# Fitting a minibinder to a Vibrio antitoxin

An isoleucine flanked by two aspartates marks one end of this binding site, a greasy side chain in an acidic loop near the N-terminus. The target is an antitoxin Xre/MbcA/ParS-like toxin-binding domain-containing protein from Vibrio. Beyond the loop, its helices present a hydrophobic strip bordered by lysines, arginines and histidines.

Target sequence: MPHDIDETVIVAKAIVKMFTHWGLQDSTQLKILGMSDSDDVVLRDMRDGSTGLPNEGEIRSRARHLLTIHKYLRLLYPQNKELLYGWVKMHNKHLGGLTPLDVMMTGDFQRVITLLNKQVQH

The binder has 70 residues and meets this surface mainly through its first two helices.

Starting design: MTIEEKEEQEARDFKKAFARLPDDAESIGLFKDVFDLFYDALGVERTPEMRELSRKVEEKLREARRRAAQ

Folding the sequences together gives this model.
């Protein structure tokens, strides 16, 4: 059989492609996913589609948060790719002047999701 | 393999995954989120075929959410 889609392989590939659009260095990508610095080989394999997300609850929880963030950005900026991909690096007054990326780096994805949810609901 | 052949392979893979989706709203919603992220991350316009799949996914999700609300 040619390629069968492994759900975690597709999720991993999609997330890594999104990180590329966000312009993130590999070390930042590892940290956001909750992977260690020594997992750079795993990150490369995810990018190639050779492996999926590691089978660890924290990593998969972070991946689901990232999917949710993208979902909300897509709802807010369906026609504006500059904002769709650039929003996470923009300083935000509702985050005390931090960028959403700054907040995600601390592991506080819920703070970013709550902000986006409020904007989607108007 | 040409760019067009790669796009057709990816479309087939998503169609195959859609056909195998469980019927619950959570599974369909996750598929939709992955599908949307994957195609948004490519940075190109969706083909008519992928736009039709998007529509089918949204319809299936709405139906599943209606069932779950009962």
């Amino acid at each position: 059989m040619p390629h069968d889609i492994d759900e975690t392989v597709i999720v991993a590939k999609a997330i890594v492609k999104m990180f590329t659009h966000w312009g993130l260095q590999d070390s930042t990508q590892l940290k956001i996913l909750g992977m260690s610095d020594s997992d750079d080989v795993v990150l490369r394999d995810m990018r190639d589609g050779s492996t999926g997300l590691p089978n660890e609850g924290e990593i998969r929880s972070r991946a689901r948060h990232l999917l949710t963030i993208h979902k909300y950005l897509r709802l807010l900026y369906p026609q504006n790719k500059e904002l769709l991909y650039g929003w996470v690096k923009m300083h935000n007054k509702h985050l005390g002047g931090l960028t959403p990326l700054d907040v995600m780096m601390t592991g506080d994805f819920q703070r970013v999701i709550t902000l986006l949810n409020k904007q989607v609901q108007h | 393999m040409t760019i067009e052949e790669k796009e057709e392979q990816e479309a087939r893979d998503f169609k195959k995954a859609f056909a195998r989706l469980p019927d619950d709203a959570e599974s369909i919603g996750l598929f939709k989120d992955v599908f949307d992220l994957f195609y948004d991350a490519l940075g190109v316009e969706r083909t008519p075929e992928m736009r039709e799949l998007s529509r089918k996914v949204e319809e299936k999700l709405r139906e599943a959410r209606r069932r779950a609300a009962q």

Each trial makes one or two swaps in the incumbent, the best design so far, and is compared with it. All structures and binding effects here are computational estimates, and it would take experiments to confirm them.

## The hydrophobic strip

Trial 1 makes the swap V34A in helix 2 and scores far above the starting design. The binder's Val34 rests against the target's Ile10, Val11 and Leu67, and alanine keeps all three partners. Elsewhere, binder Ala17 gains contact with target Ile5, Asp6 and Ile10, and binder Arg46 no longer sits near the like charge of target Arg74. Alanine is smaller than valine and better suited to a helix, so it may let the whole binder settle closer. V34A is carried forward.

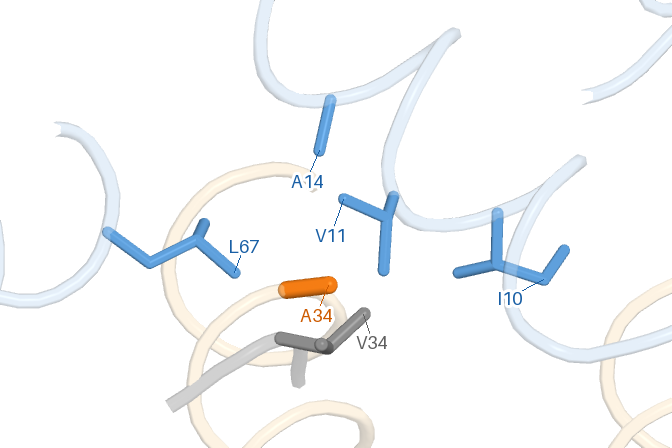
V34A beside target Ile10, Val11, Ala14 and Leu67, with the old side chain gray, the new one orange and target residues blue. Each close-up shows one of several predicted models, with close polar atoms joined by dashes; only those that persist from model to model count as bonds in the text.

Trial 2, L37M, one turn along the helix, scores about level with the incumbent. Binder Leu37 lies against target Ala14, Ile15, Met18 and His70. Methionine keeps these and adds target Leu67, which binder Ala34 gives up. One hydrophobic side chain seems to serve as well as the other, and leucine stays.

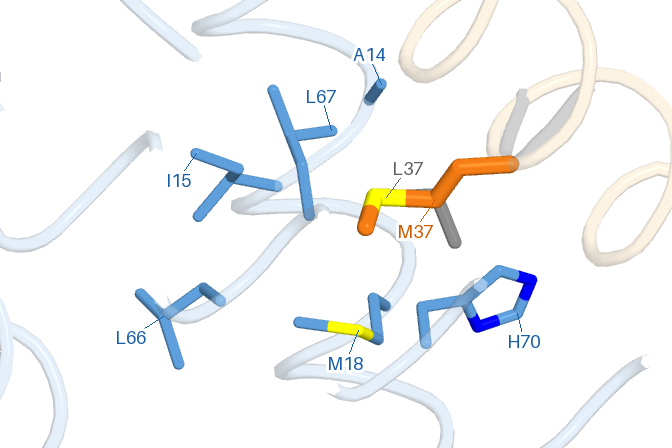
L37M among target Ala14, Ile15, Met18, Leu67 and His70.

## The binder's first loop and the start of helix 2

Trial 3 places P22N in the loop and yields a poorer predicted binder. The binder's Pro22 only grazes target Glu7, and asparagine finds no lasting partner. Packing also lapses between binder Asp13, Phe31 and Ala34 and target Ile5, Ile10 and Leu67, respectively, while binder Arg46 again approaches target Arg74. The cost is probably indirect, through the way the loop positions the helices.

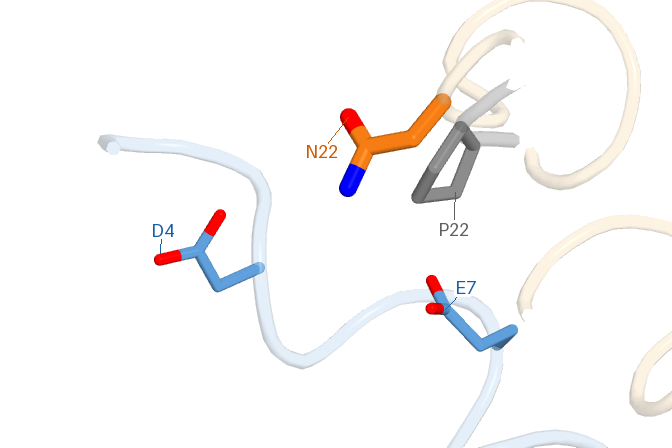
P22N near target Asp4 and Glu7.

In trial 4, P22S at the same position roughly ties the incumbent. Serine also has no steady hold on the target, but the only loss elsewhere is binder Phe31 against target Ile10. Proline itself therefore appears dispensable, and the previous result may reflect something particular to asparagine. The incumbent keeps Pro22.

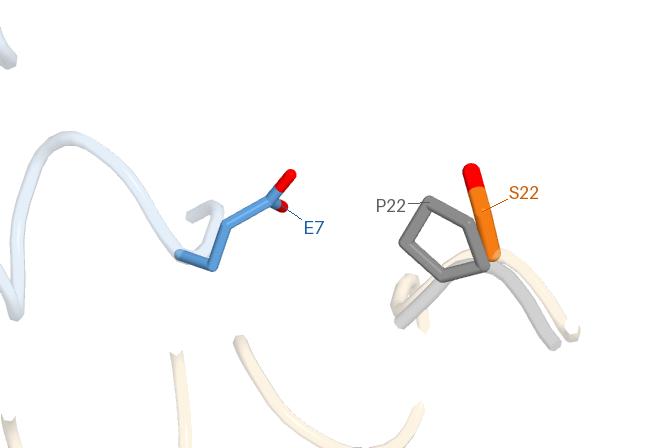
P22S near target Glu7.

With E26A, early in helix 2, trial 5 scores far below the incumbent. Binder Glu26 forms a salt bridge, a pairing of opposite charges, with target Arg64, whereas alanine makes no consistent contact. Binder Lys16, Ala17 and Phe31 also let go of target Ile5, Asp6 and Glu7, respectively. An acid beside this basic border may help orient the binder as a whole. Glu26 stays.

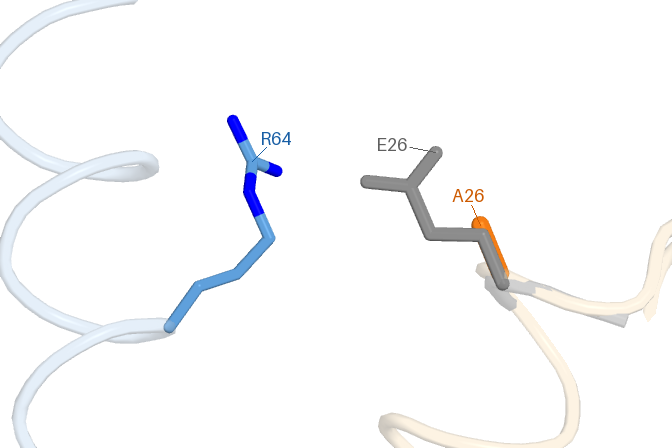
E26A opposite target Arg64.

## Around the edges of the strip

Trial 6 combines A17S in helix 1 with D36S in helix 2, and the result is a far poorer predicted binder. Binder Ala17 nestles against target Ile5, Asp6 and Ile10, which serine only brushes. Binder Asp36 packs and pairs its charge with target Arg74, and serine there leaves just a faint contact. A hydroxyl in a snug, partly greasy spot could be costly, as could the missing charge, but the two effects cannot be separated. Neither swap is kept.

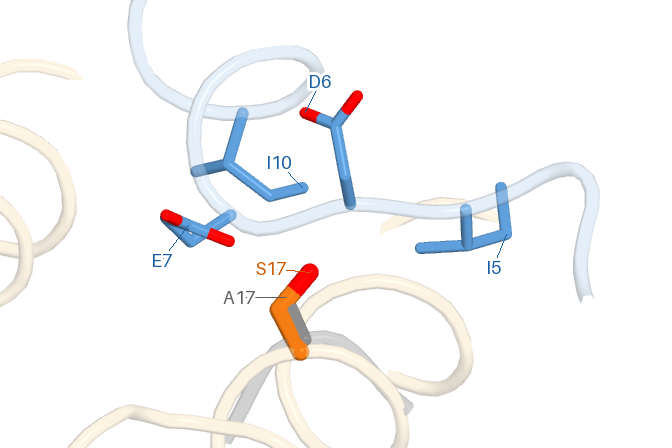
A17S beside target Ile5, Asp6, Glu7 and Ile10.

Trial 7 puts G43P in the loop after helix 2 and scores below the incumbent. Binder Gly43 lightly touches target Lys81, while proline holds no contact, and the backbone hydrogen bond from binder Ala41 to target Tyr85 disappears. Glycine allows backbone angles that proline's ring forbids, so the swap plausibly distorts the exit from the helix. Glycine remains.

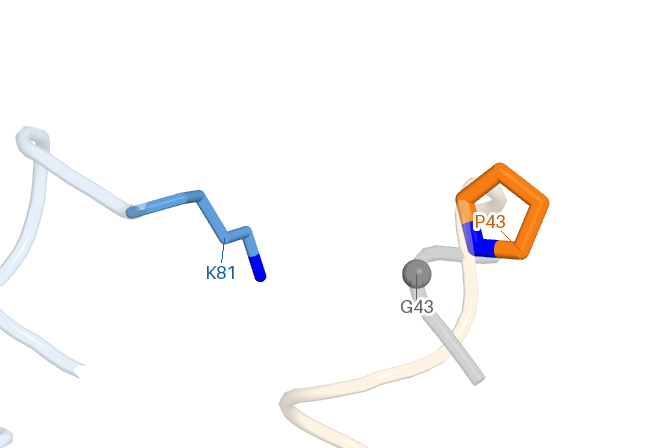
G43P near target Lys81.

F14T in helix 1 and F31R in helix 2 make up trial 8, which scores far below the incumbent. Both binder phenylalanines lean on target Ile10, and Phe31 also meets target Glu7. The variant cannot be placed reliably on the target, so there are no new contacts to read. Trading two aromatic rings for a small polar group and a charge may damage the interface, the binder's own core, or both. The pair is discarded.

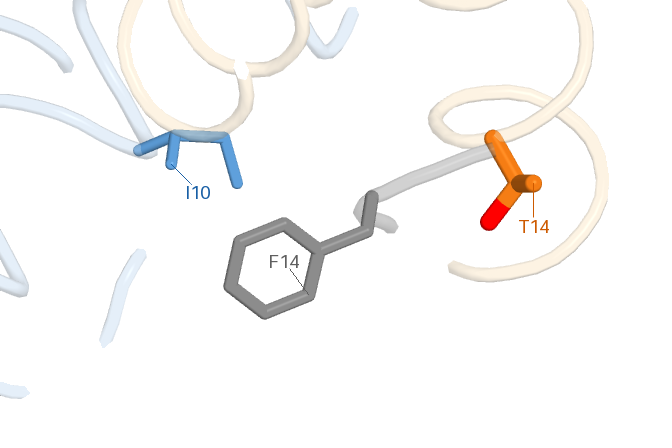
F14T beside target Ile10, with the variant laid onto the earlier design's pose.

Trial 9, D13S in helix 1, gives a poorer predicted binder. Binder Asp13 sits against target Ile5, whereas serine merely skims target Ile5, Ile10 and Lys13. Binder Ala17 also loses target Ile5, and binder Phe31 loses target Ile10. Looser packing around these isoleucines may outweigh a new backbone hydrogen bond between binder Asp40 and target Lys81. Asp13 is retained.

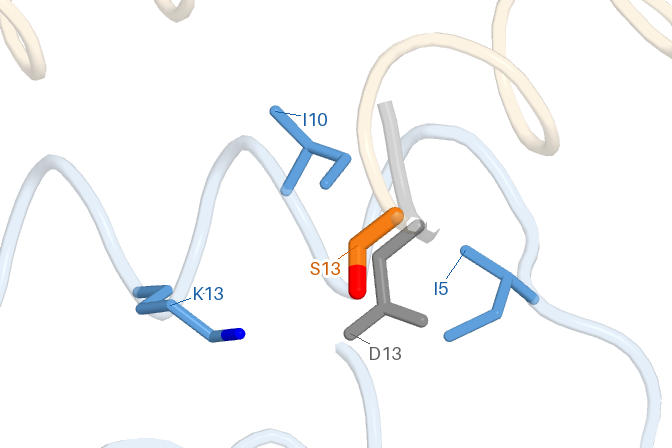
D13S with target Ile5, Ile10 and Lys13.

## The packing face of helix 2

Trial 10 introduces L30M and scores above the incumbent. Binder Leu30 touches target Val11, Arg64 and Leu67, and the longer, unbranched methionine reaches target Arg60 and Ala63 as well. An arginine has a hydrocarbon stem beneath its charged tip, which may explain why a flexible nonpolar chain fits here.

Binder Pro22 now packs against target Glu7, and binder Ser27 hydrogen-bonds to target Arg60. The bridge from binder Glu26 to target Arg64 is lost, so that bridge alone may not account for the cost of E26A. L30M joins V34A in the incumbent.

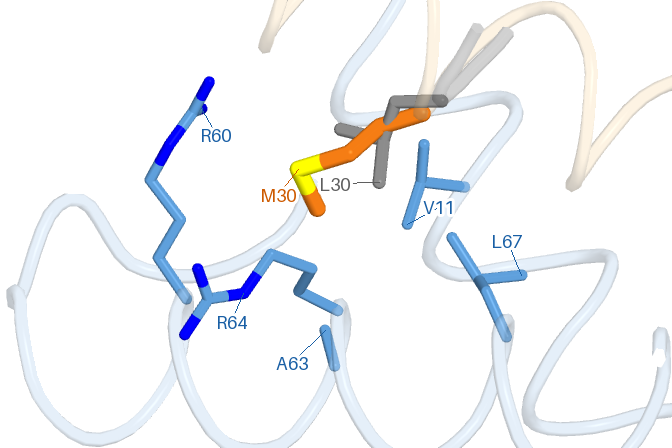
L30M among target Val11, Arg60, Ala63, Arg64 and Leu67.

L37A, in trial 11, leaves predicted binding essentially unchanged. Binder Leu37 contacts target Ala14, Met18 and His70, and alanine still reaches the latter two, while binder Ala34 regains target Leu67. Together with L37M, this suggests that side-chain size matters little here, central though the position looks. The incumbent stands.

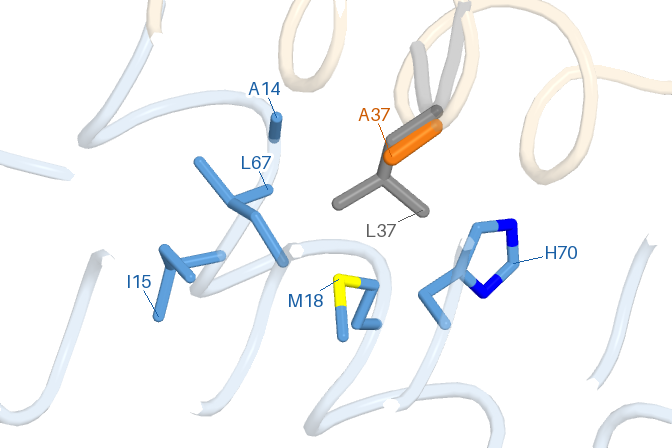
L37A facing target Ala14, Ile15, Met18, Leu67 and His70.

Trial 12 pairs R20H in helix 1 with M30Y and scores far below the incumbent. Binder Arg20 lies along target Asp4 and Asp6 and forms a salt bridge with Asp4; histidine offers only a hydrogen bond to Asp4. At binder position 30, tyrosine gives up target Arg60 and Ala63 and picks up Glu7. Binder Lys16 and Ala17 both lose target Ile5. The rigid ring may push the binder out of position, though neither swap is tested alone. Both are dropped.

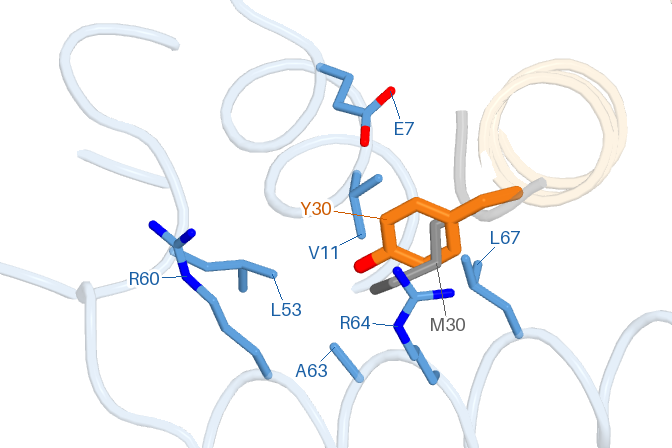
M30Y among target Glu7, Val11, Arg60, Ala63, Arg64 and Leu67.

## The acidic loop and the basic border

Trial 13 tests K16Y in helix 1 and scores on a par with the incumbent. Binder Lys16 touches target Ile5. Tyrosine spreads across target His3, Asp4 and Ile5 and hydrogen-bonds to the His3 backbone. Extra contacts need not improve predicted binding, perhaps because a chain end is mobile and exposed to water. The swap is not adopted.

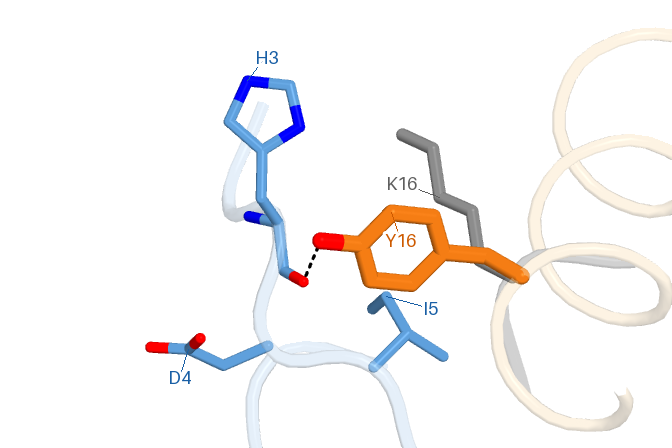
K16Y alongside target His3, Asp4 and Ile5.

In trial 14, D36Y and D40E, both late in helix 2, produce a poorer predicted binder. Binder Asp36 packs against target Arg74, which tyrosine scarcely reaches. Binder Asp40 has a salt bridge to that arginine, a hydrogen bond to target His70 and a backbone hydrogen bond to target Tyr85. Glutamate keeps only the arginine as a partner, and binder Ala41 loses its backbone bonds to target His21 and Tyr85. The longer acid may fit this network badly, but the tyrosine could share the blame. Both aspartates stay.

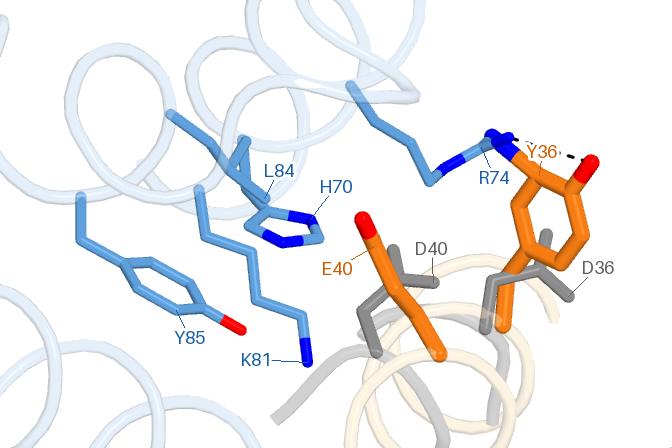
D40E and D36Y near target His70, Arg74, Lys81 and Tyr85.

Trial 15, R20N, is neither a better nor a poorer predicted binder. Binder Arg20's salt bridge to target Asp4 goes, as does one between binder Asp13 and target Lys13. Asparagine still touches target Asp6 and adds a hydrogen bond to the backbone of target Ile5, which may compensate. Arg20 stays, although its charge appears optional.

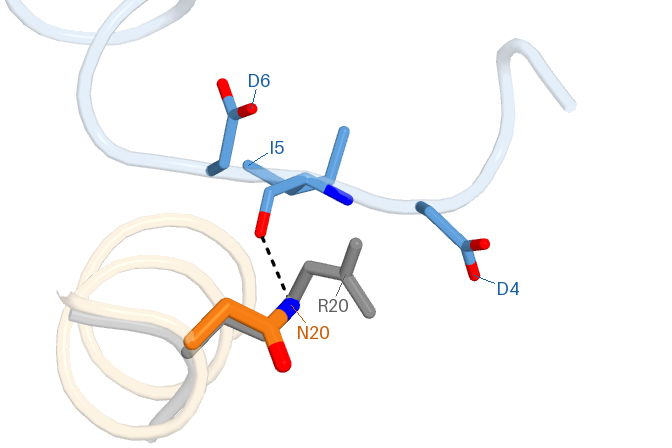
R20N beside target Asp4, Ile5 and Asp6.

Shortening an acid in helix 1 with E10D, trial 16 scores much the same as the incumbent. Either side chain forms a salt bridge with target Lys13, so length seems unimportant here. Binder Lys6 comes near that same lysine without evident penalty. The binder keeps Glu10.

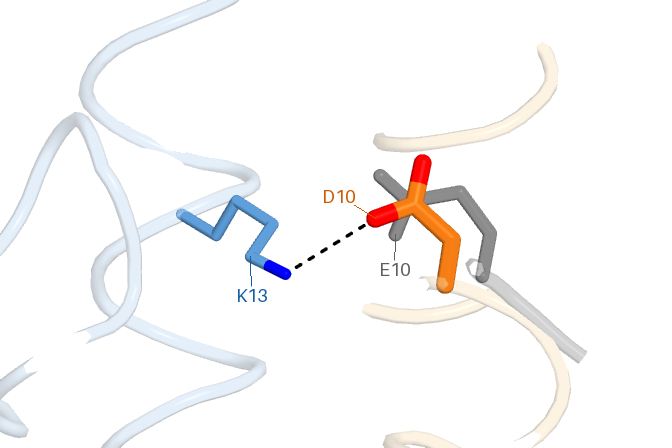
E10D opposite target Lys13.

Trial 17 joins L37Q to D40L and is a far poorer predicted binder. At binder position 37, glutamine leaves target Ala14 and Met18 for Leu67 and Lys71, and hydrogen-bonds to His70. At position 40, leucine forfeits the aspartate's bonds to target His70, Arg74 and Tyr85, only glancing off Arg74. Since position 37 tolerates methionine and alanine, suspicion falls on the lost acid, but a polar amide on the hydrophobic strip may also hurt. Neither swap survives.

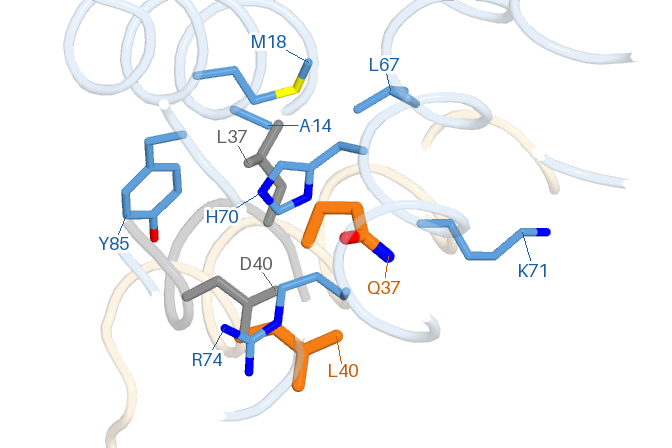
L37Q and D40L with target Ala14, Met18, Leu67, His70, Lys71, Arg74 and Tyr85.

The charge reversal D33R in helix 2, trial 18, scores far below the incumbent. Binder Asp33 rests on target Leu67 and Lys71 and forms a salt bridge with the lysine. With arginine, no trustworthy arrangement of the complex emerges. A long positive side chain is probably repelled by this basic border, and Asp33 is kept.

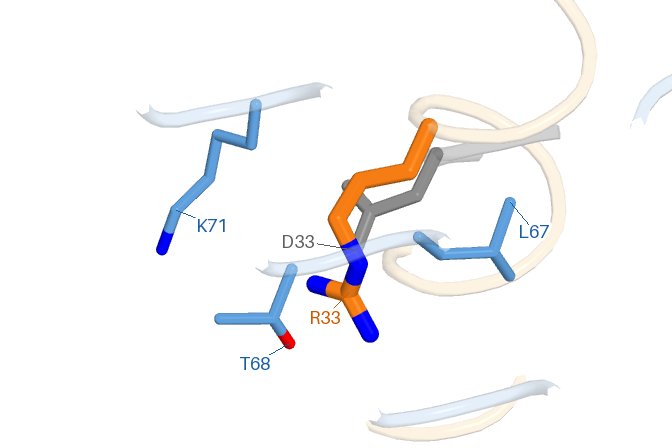
D33R near target Leu67, Thr68 and Lys71.

Trial 19 combines K16E in helix 1 with F38S in helix 2 and scores above the incumbent. Binder Glu16 keeps lysine's contact with target Ile5 and adds a hydrogen bond to its backbone, despite the like charge of target Asp4 nearby. Binder Phe38 covers target Lys13, Ala14 and Lys17, whereas serine just grazes the latter two.

Binder Glu10 gains a salt bridge to target Lys17, and the backbones of binder Ala17 and target Ile5 form a hydrogen bond, though binder Asp13 loses its bridge to target Lys13. The new polar links may outweigh the lost packing, but neither swap can be credited alone. Both are carried forward.

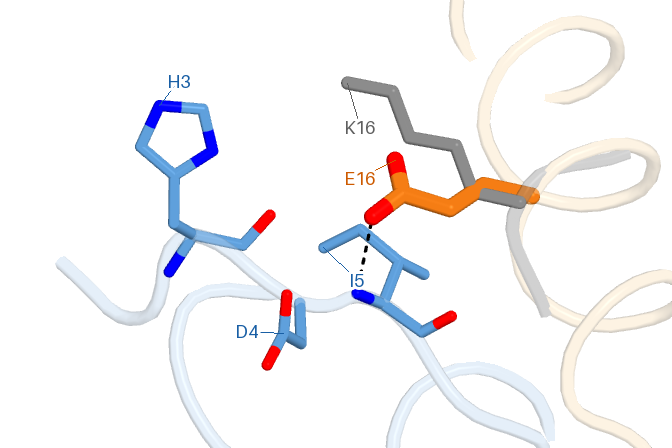
K16E alongside target His3, Asp4 and Ile5.

## The whole interface

The best design of the series carries K16E, L30M, V34A and F38S. It is a far better predicted binder than the start, and its interface is modelled with confidence.

Final design: MTIEEKEEQEARDFKEAFARLPDDAESIGMFKDAFDLSYDALGVERTPEMRELSRKVEEKLREARRRAAQ

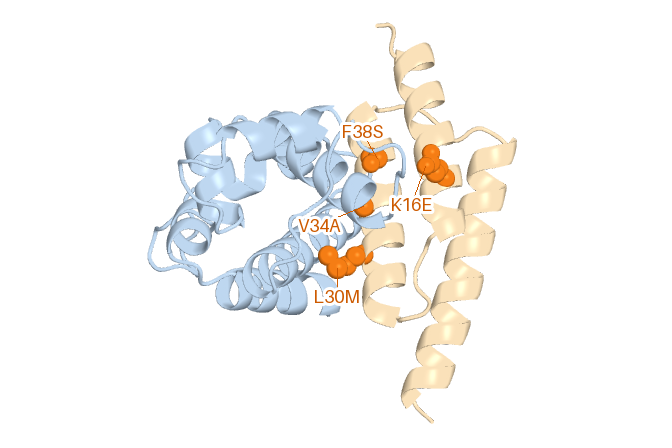
The final complex, with the target pale blue, the binder pale orange and the side chains that differ from the start as orange spheres.

Along the target's hydrophobic strip, the predictions favor fit over bulk: a small alanine at binder position 34 against target Ile10 and Val11, and a flexible methionine at position 30 reaching toward target Arg60 and Ala63. They favor keeping binder Phe14 and Phe31 over target Ile10, though these are tested only together. Binder position 37 accepts leucine, methionine or alanine.

At the basic border, they favor acids: binder Glu26 near target Arg64, Asp33 between target Arg64 and Lys71, and, on the evidence of paired swaps, Asp36 and Asp40 near target Arg74. Either acid serves at binder position 10, opposite target Lys13.

At the target's N-terminal loop, they favor close packing on Ile5 by binder Asp13 and Ala17. Binder positions 16 and 20 allow some variety, with Glu16 favored in combination with Ser38. The changes to avoid, by these predictions, are removing or reversing helix 2's negative charges along the basic border, shrinking Asp13 to serine, pairing Tyr30 with His20, and placing asparagine at 22 or proline at 43 in the binder's loops.